Interviewer: The target is the bacterial hydrogenase maturation factor HypA, with this sequence: MHELSLAMDLVEQLTEVAARENASAVTGIHVVIGAMSGVERIPFEFAFPEAARNTPMEGAVLNIEEVPVVIRCSDCCLETEIHNLLMVCPWCNSVSVEVIQGKEFIIKSMEIR

The starting minibinder has this sequence: DPNRPRRINVLQVSFPETGSPPLQLYFSDELPLSPEGRAALEALSPEDRRVALREIERFLAELRRAQ

Predicted complex (target, then binder):
Amino acid sequence: MHELSLAMDLVEQLTEVAARENASAVTGIHVVIGAMSGVERIPFEFAFPEAARNTPMEGAVLNIEEVPVVIRCSDCCLETEIHNLLMVCPWCNSVSVEVIQGKEFIIKSMEIR
Amino acid sequence: DPNRPRRINVLQVSFPETGSPPLQLYFSDELPLSPEGRAALEALSPEDRRVALREIERFLAELRRAQ
């Protein structure tokens, strides 16, 4: 399962970080999931408690921030959210666009004790 | 005190001009940059290190404003 494997890797990584900080537990994490990340929020929410079982992260609060796709147009230099993934600037109809947000699957912060 | 509540903030640095792998840096109020993060910065090429230091400065300024 894609989301379970991601959750297990995340728990392993963050417990190592907590150990280096001399913490006994991770009590919360703030995860950013982009609309183009390939990670689904609901499956990840179900996978995370299982991945955290019997680890210092067991019972940690999972805070998920979902972010939209933002493109930057190289012709008109505007940045805009898109929701249809057509990869076209809605202002000037250029196809010369670059994704600058929405591919994230990252940890923004974690709480430890 | 090992049970004191703490927050660790995470910055991912990308190197699009050189194509080097991205680097994740962890910042805490006890150790703003971990020993592992410091070693990772020292291992970067001068060009990538300059990019990373600029991103770190921006990130820390944003954290100070959010406080």
């Amino acid at each position: 399962m894609h989301e379970l494997s991601l959750a297990m890797d995340l728990v392993e990584q963050l417990t190592e970080v907590a150990a280096r900080e001399n913490a006994s537990a991770v009590t919360g994490i703030h995860v950013v999931i982009g609309a183009m990340s390939g990670v689904e929020r609901i499956p990840f929410e179900f996978a995370f408690p299982e991945a955290a079982r019997n680890t210092p992260m067991e019972g940690a609060v999972l805070n998920i921030e979902e972010v939209p796709v933002v493109i930057r147009c190289s012709d008109c230099c505007l940045e805009t959210e898109i929701h249809n993934l057509l990869m076209v600037c809605p202002w000037c109809n250029s196809v010369s666009v670059e994704v600058i947000q929405g591919k994230e699957f990252i940890i923004k912060s974690m709480e430890i004790r | 005190d090992p049970n004191r509540p703490r927050r660790i903030n995470v910055l991912q640095v990308s190197f699009p001009e050189t194509g080097s792998p991205p680097l994740q840096l962890y910042f805490s109020d006890e150790l703003p940059l971990s020993p592992e993060g410091r070693a990772a910065l020292e291992a970067l090429s001068p060009e990538d290190r300059r990019v990373a230091l600029r991103e770190i400065e921006r990130f820390l300024a944003e954290l100070r404003r959010a406080q």

Designer: All structures and binding effects discussed here are computed, and none is a measurement.

Interviewer: What happens in the first trial, with R6E+Y26I in the binder?

Designer: It ranks far worse than the starting design, which remains the parent. Binder R6, on the first strand, lies against target I112, pairs with its backbone and hydrogen-bonds to the backbone of target E21. Binder Y26, on the second strand, hydrogen-bonds to target Q13 and rests on V17. With both replaced, no reliable bound arrangement emerges. A negative charge near E21 or the loss of the aromatic ring could be responsible, but this trial cannot separate them.

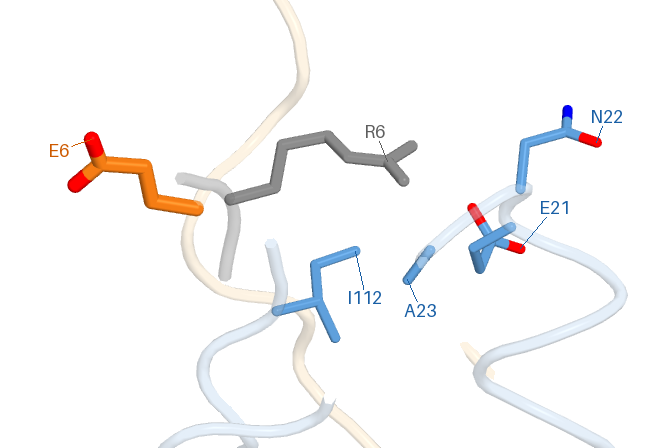
R6E near target E21, N22, A23 and I112, with the old side chain gray, the new one orange and target residues blue. Dashes in these pictures mark polar contacts in a single prediction; some don't hold up in repeat predictions, and the text doesn't count them.

Interviewer: What about V10F, on the first strand?

Designer: Predicted affinity is higher, and this becomes the parent. The valine touches target I107 and K108 and pairs with the K108 backbone. Phenylalanine keeps all that while reaching target L14, V17, S109 and M110, and binder Y26 gains contact with target E21. The larger ring probably fills a mostly nonpolar space between the target's helix and strand.

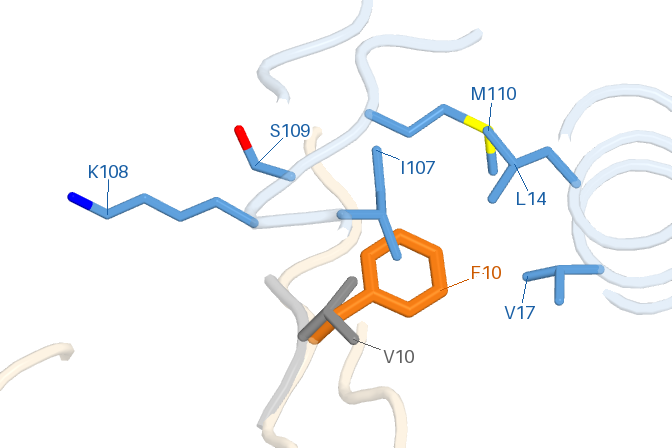
V10F among target L14, V17, I107, K108, S109 and M110.

Interviewer: How does Q24I fare on the second strand?

Designer: It ranks level with the parent and is not kept. In this parent, the glutamine only grazes target Q13 and I107, and isoleucine only grazes Q13. With so little contact, changing from polar to nonpolar seems to matter little.

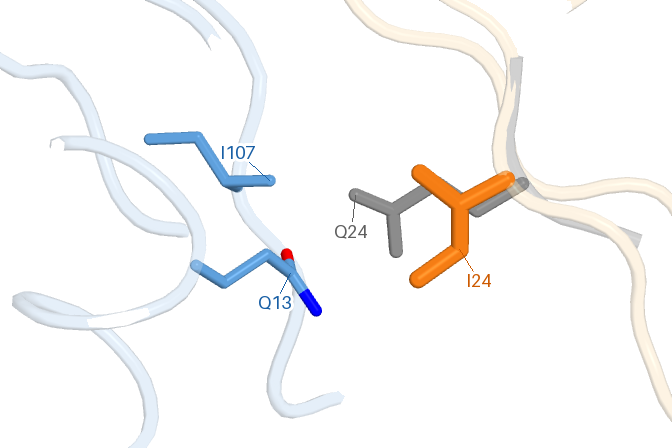
Q24I beside target Q13 and I107.

Interviewer: And L31K?

Designer: It is computed to be neutral, so the parent stands. Neither leucine nor lysine at this binder loop position holds a contact with the target, and the added charge finds no lasting partner there.

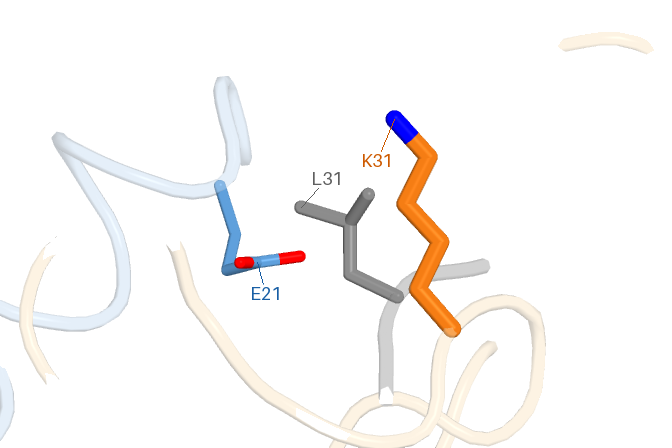
L31K, shown with target E21.

Interviewer: What does R7M do on the first strand?

Designer: The ranking hardly moves, and the arginine stays. It lies against target S109 and E111 and forms a salt bridge with E111. Methionine gives up the bridge but touches both residues and M110, while binder P5 gains contact with target E111. Either the extra packing compensates or the bridge contributes little.

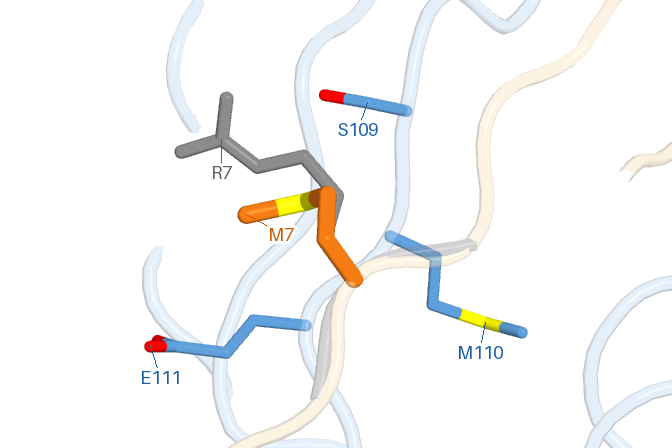
R7M beside target S109, M110 and E111.

Interviewer: Back in the loop, what about L31Y?

Designer: It ranks alongside the parent and is set aside. Tyrosine, like leucine and lysine, forms no persistent contact with the target, so an aromatic ring appears to offer nothing here.

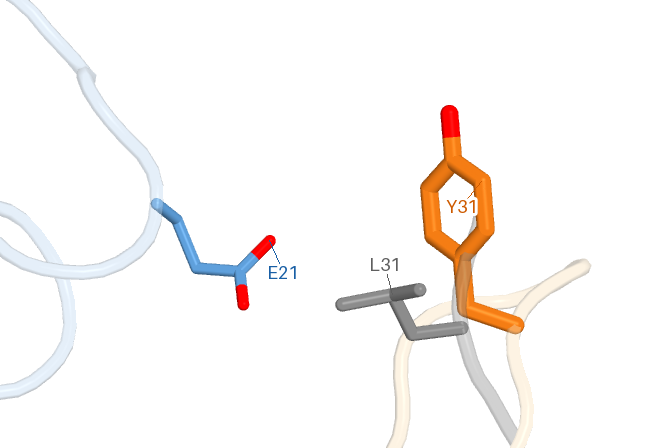
L31Y, shown with target E21.

Interviewer: How does N9H+F10V compare?

Designer: The pair is inferior by the score and is dropped. At binder position 9, either residue merely brushes target K108 and S109. Valine at 10 retains the backbone pairing but loses target L14, V17, S109 and M110. Binder Y26 also trades its contact with target E21 for a hydrogen bond to Q13. Since V10F helps on its own, its reversal is the likely cause.

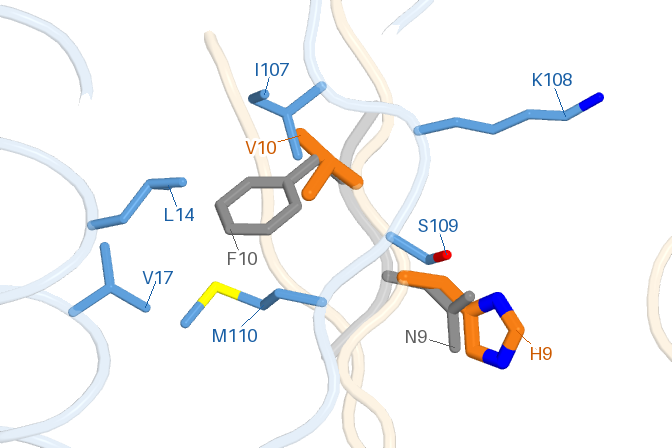
F10V and N9H with target L14, V17, I107, K108, S109 and M110.

Interviewer: And P5V+F10S?

Designer: That ranks lower, leaving the parent in place. In the binder's N-terminal loop, proline skims target I112, whereas valine rests against E111. Serine at 10 adds a hydrogen bond to the target's I107 backbone but, like valine there, reaches only I107 and K108. Binder Y26 again leaves target E21 for Q13. The new bond probably cannot replace the ring's nonpolar packing, although P5V is not tested alone.

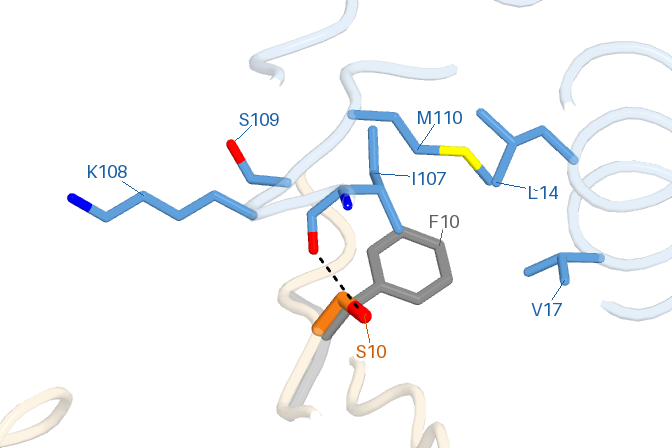
F10S among target L14, V17, I107, K108, S109 and M110.

Interviewer: What comes of P5I+I8L?

Designer: The combination is computed to be favorable and becomes the parent. Where proline has only glancing contact, isoleucine lies against target T27, E111 and R113. On the first strand, leucine at 8 keeps the contacts with target E21 and I112 and the backbone pairing with M110, though it no longer packs against M110. Binder Y26 gains a hydrogen bond to target E21. The broader contact at 5 and a changed fit at 8 are both plausible contributors, and neither is isolated.

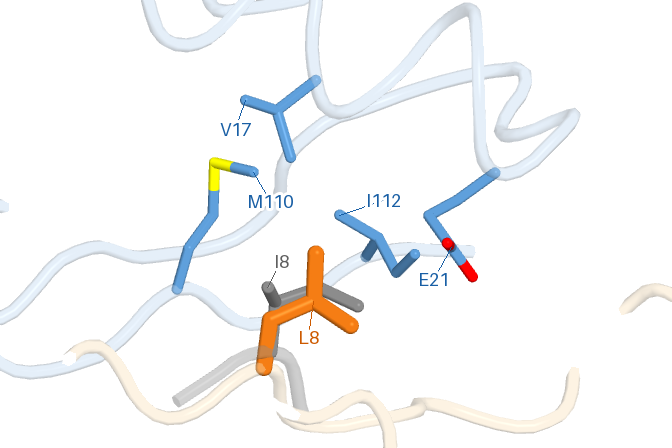
I8L near target V17, E21, M110 and I112.

Interviewer: Where does R4E+N9H land?

Designer: About even with the parent, so neither is kept. Binder loop position 4 only skims target I112 and R113 with either charge, and position 9 stays in light contact with target K108 and S109. Binder F10 loses contact with target V17, at no evident cost.

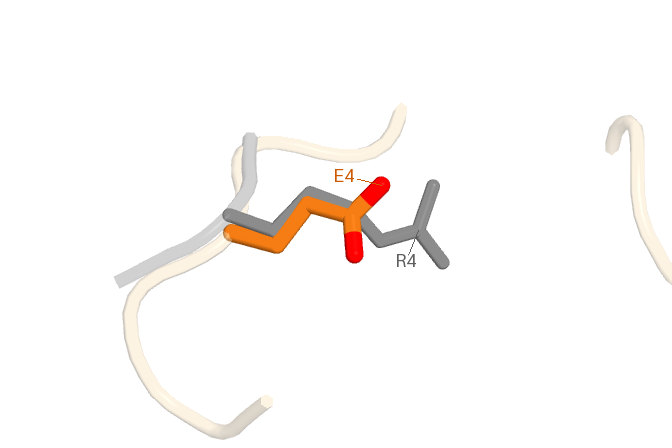
R4E, with no target residue close enough to be drawn.

Interviewer: What is the result for N3W+Q24Y?

Designer: Predicted affinity is lower, and the parent is retained. Binder N3, in the N-terminal loop, grazes target R113, while Q24 grazes target Q13 and I107. Neither aromatic replacement settles against the target. Such faint lost contacts do not clearly explain the decline.

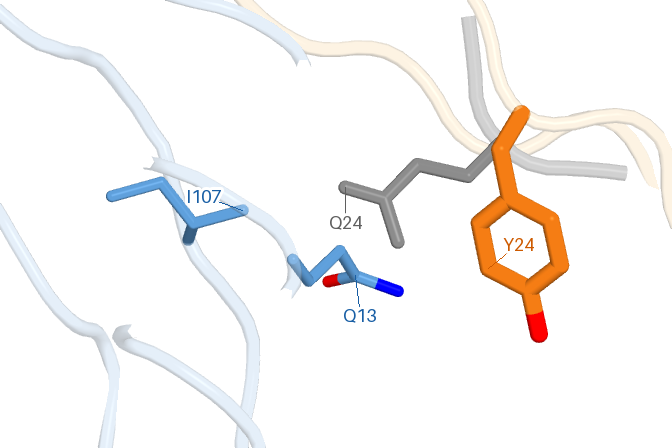
Q24Y, shown with target Q13 and I107.

Interviewer: And R7K+F10V?

Designer: It ranks worse and is discarded. Lysine still touches target S109 but lacks the salt bridge to E111, and valine again gives up the ring's wider reach. Binder L8 and Y26 gain contact with target M110, while Y26 exchanges its interactions with target E21 for a hydrogen bond to Q13. Because R7M loses the bridge without penalty, F10V is the stronger suspect.

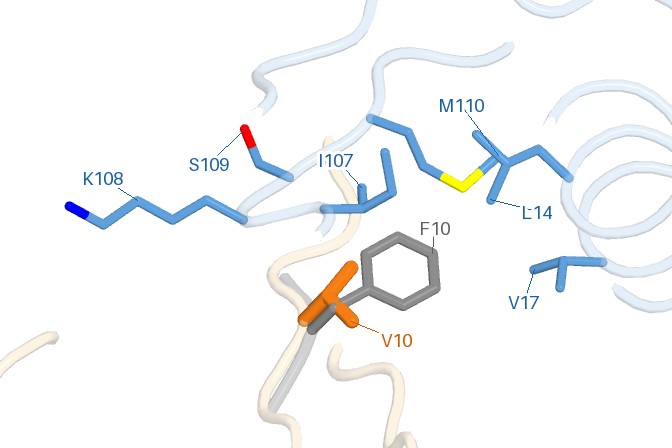
F10V among target L14, V17, I107, K108, S109 and M110.

Interviewer: What does F10Y do?

Designer: It is computed to be strongly unfavorable, so phenylalanine stays. Tyrosine still touches target L14, V17, I107 and M110, but the binder shifts, and this residue's backbone pairs with target S109 instead of K108. Binder Q12 gains hydrogen bonds to target Q13 and the I107 backbone, and binder L8 gains target M110. Meanwhile, L8 loses target I112, I5 loses target R113, and Y26 loses its hydrogen bond to target E21. The added hydroxyl may be too bulky or polar for this space, pushing the strand out of register.

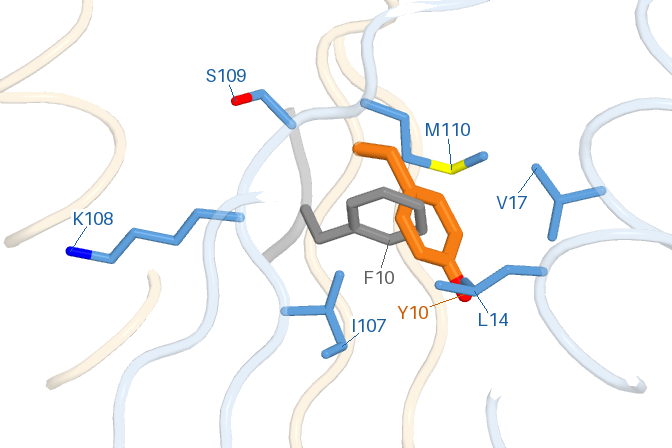
F10Y among target L14, V17, I107, K108, S109 and M110.

Interviewer: How about P32E?

Designer: It is superior by the score and becomes the parent. Neither proline nor glutamate at this binder loop position has a stable contact with the target, so contacts do not explain the gain. Altered loop flexibility or charge is a possibility.

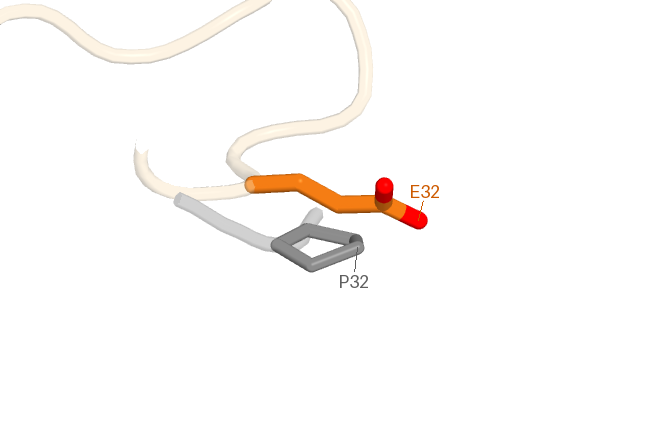
P32E, with no target residue near enough to be drawn.

Interviewer: What happens with R4E+L53E?

Designer: Predicted affinity is essentially unchanged, and the parent stands. Position 4 still only brushes target I112 and R113, and position 53, in the binder's second helix, engages the target with neither side chain. Binder F10 again loses target V17 without an apparent penalty.

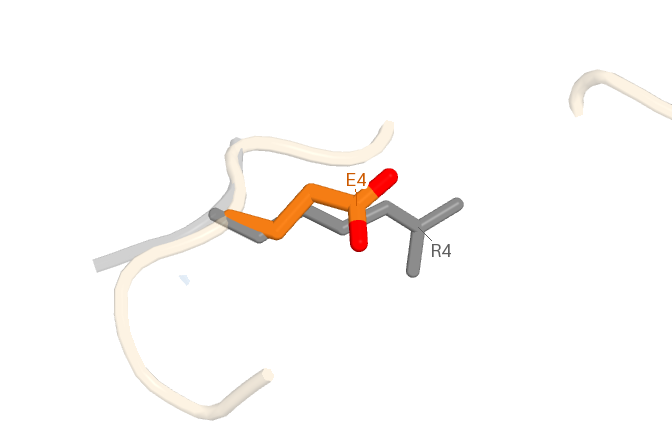
R4E, with no target residue within drawing range.

Interviewer: And A61E, also in the second helix?

Designer: It is computed to make little difference and is not adopted. Neither alanine nor the longer, charged glutamate maintains contact with the target.

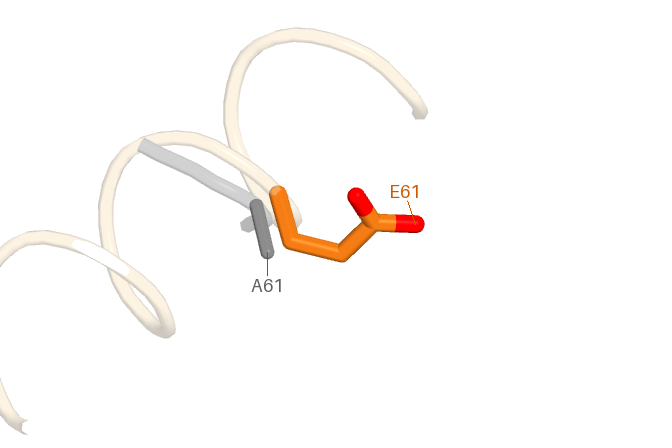
A61E, with no target residue close enough to be drawn.

Interviewer: How does S14N rank?

Designer: Much the same as the parent, so serine stays. This exchanges one small polar residue for another in a binder loop, and neither holds on to the target.

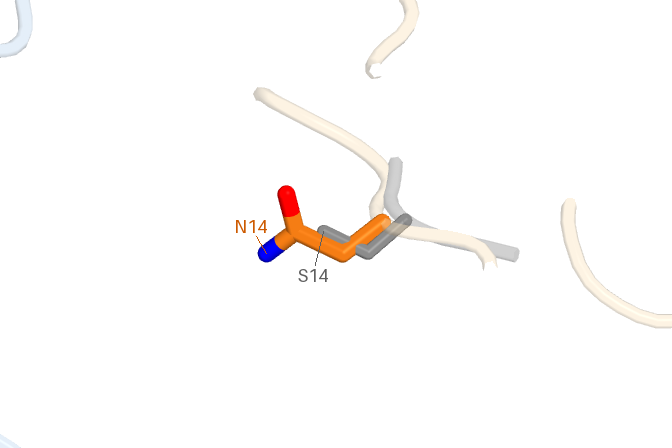
S14N, with no target residue near enough to be drawn.

Interviewer: What about R4E+N9H on the present parent?

Designer: Once more it is neutral by the score and is not kept. Before and after, binder position 4 grazes target I112 and R113, and position 9 grazes target K108 and S109. Both appear peripheral.

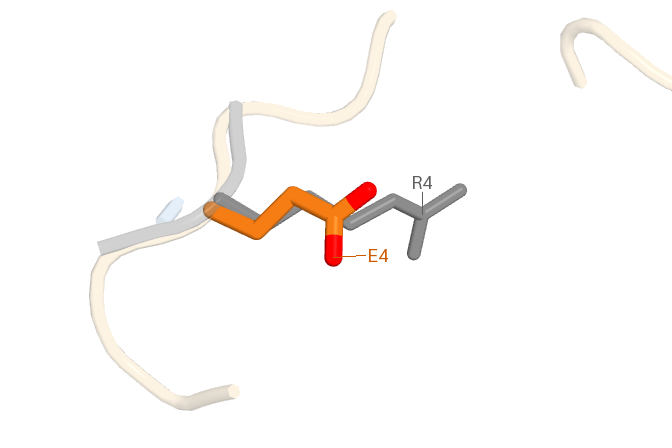
R4E, with no target residue close enough to appear.

Interviewer: Which design is best overall?

Designer: The one carrying P5I+I8L+V10F+P32E. It ranks far better than the start, and its interface is predicted with confidence. Its sequence is: DPNRIRRLNFLQVSFPETGSPPLQLYFSDELELSPEGRAALEALSPEDRRVALREIERFLAELRRAQ

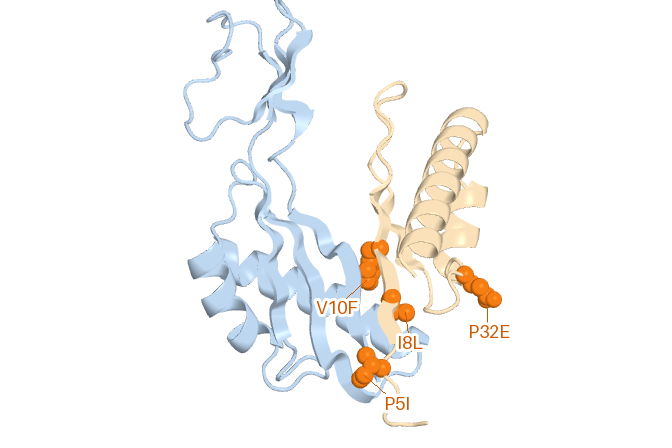
The whole final complex, with the target pale blue, the binder pale orange and side chains that differ from the start as orange spheres.

Interviewer: So what does this target want from a binder?

Designer: The predictions favor a strand that pairs with the target's own, with binder R6, L8 and F10 bonding backbone to backbone with target I112, M110 and K108. The clearest side-chain preference is phenylalanine at 10, reaching target L14, V17, I107 and M110. Nonpolar isoleucine at 5, against target E111 and R113, and leucine at 8, against E21 and I112, are favored as a pair.

Along the target's helix, binder R6 forms a salt bridge with E21, binder Y26 rests on V17 and hydrogen-bonds to E21, and binder E36 forms a salt bridge with R20, though none is tested alone. Binder position 7 accepts a long side chain, either arginine or methionine. Glutamate at 32 is favored for reasons the contacts leave open, while the substitutions tried at 4, 9, 14, 31, 53 and 61 appear to matter little.

The predictions argue against small residues at 10, against the pair N3W+Q24Y, and most strongly against tyrosine at 10 and the pair R6E+Y26I.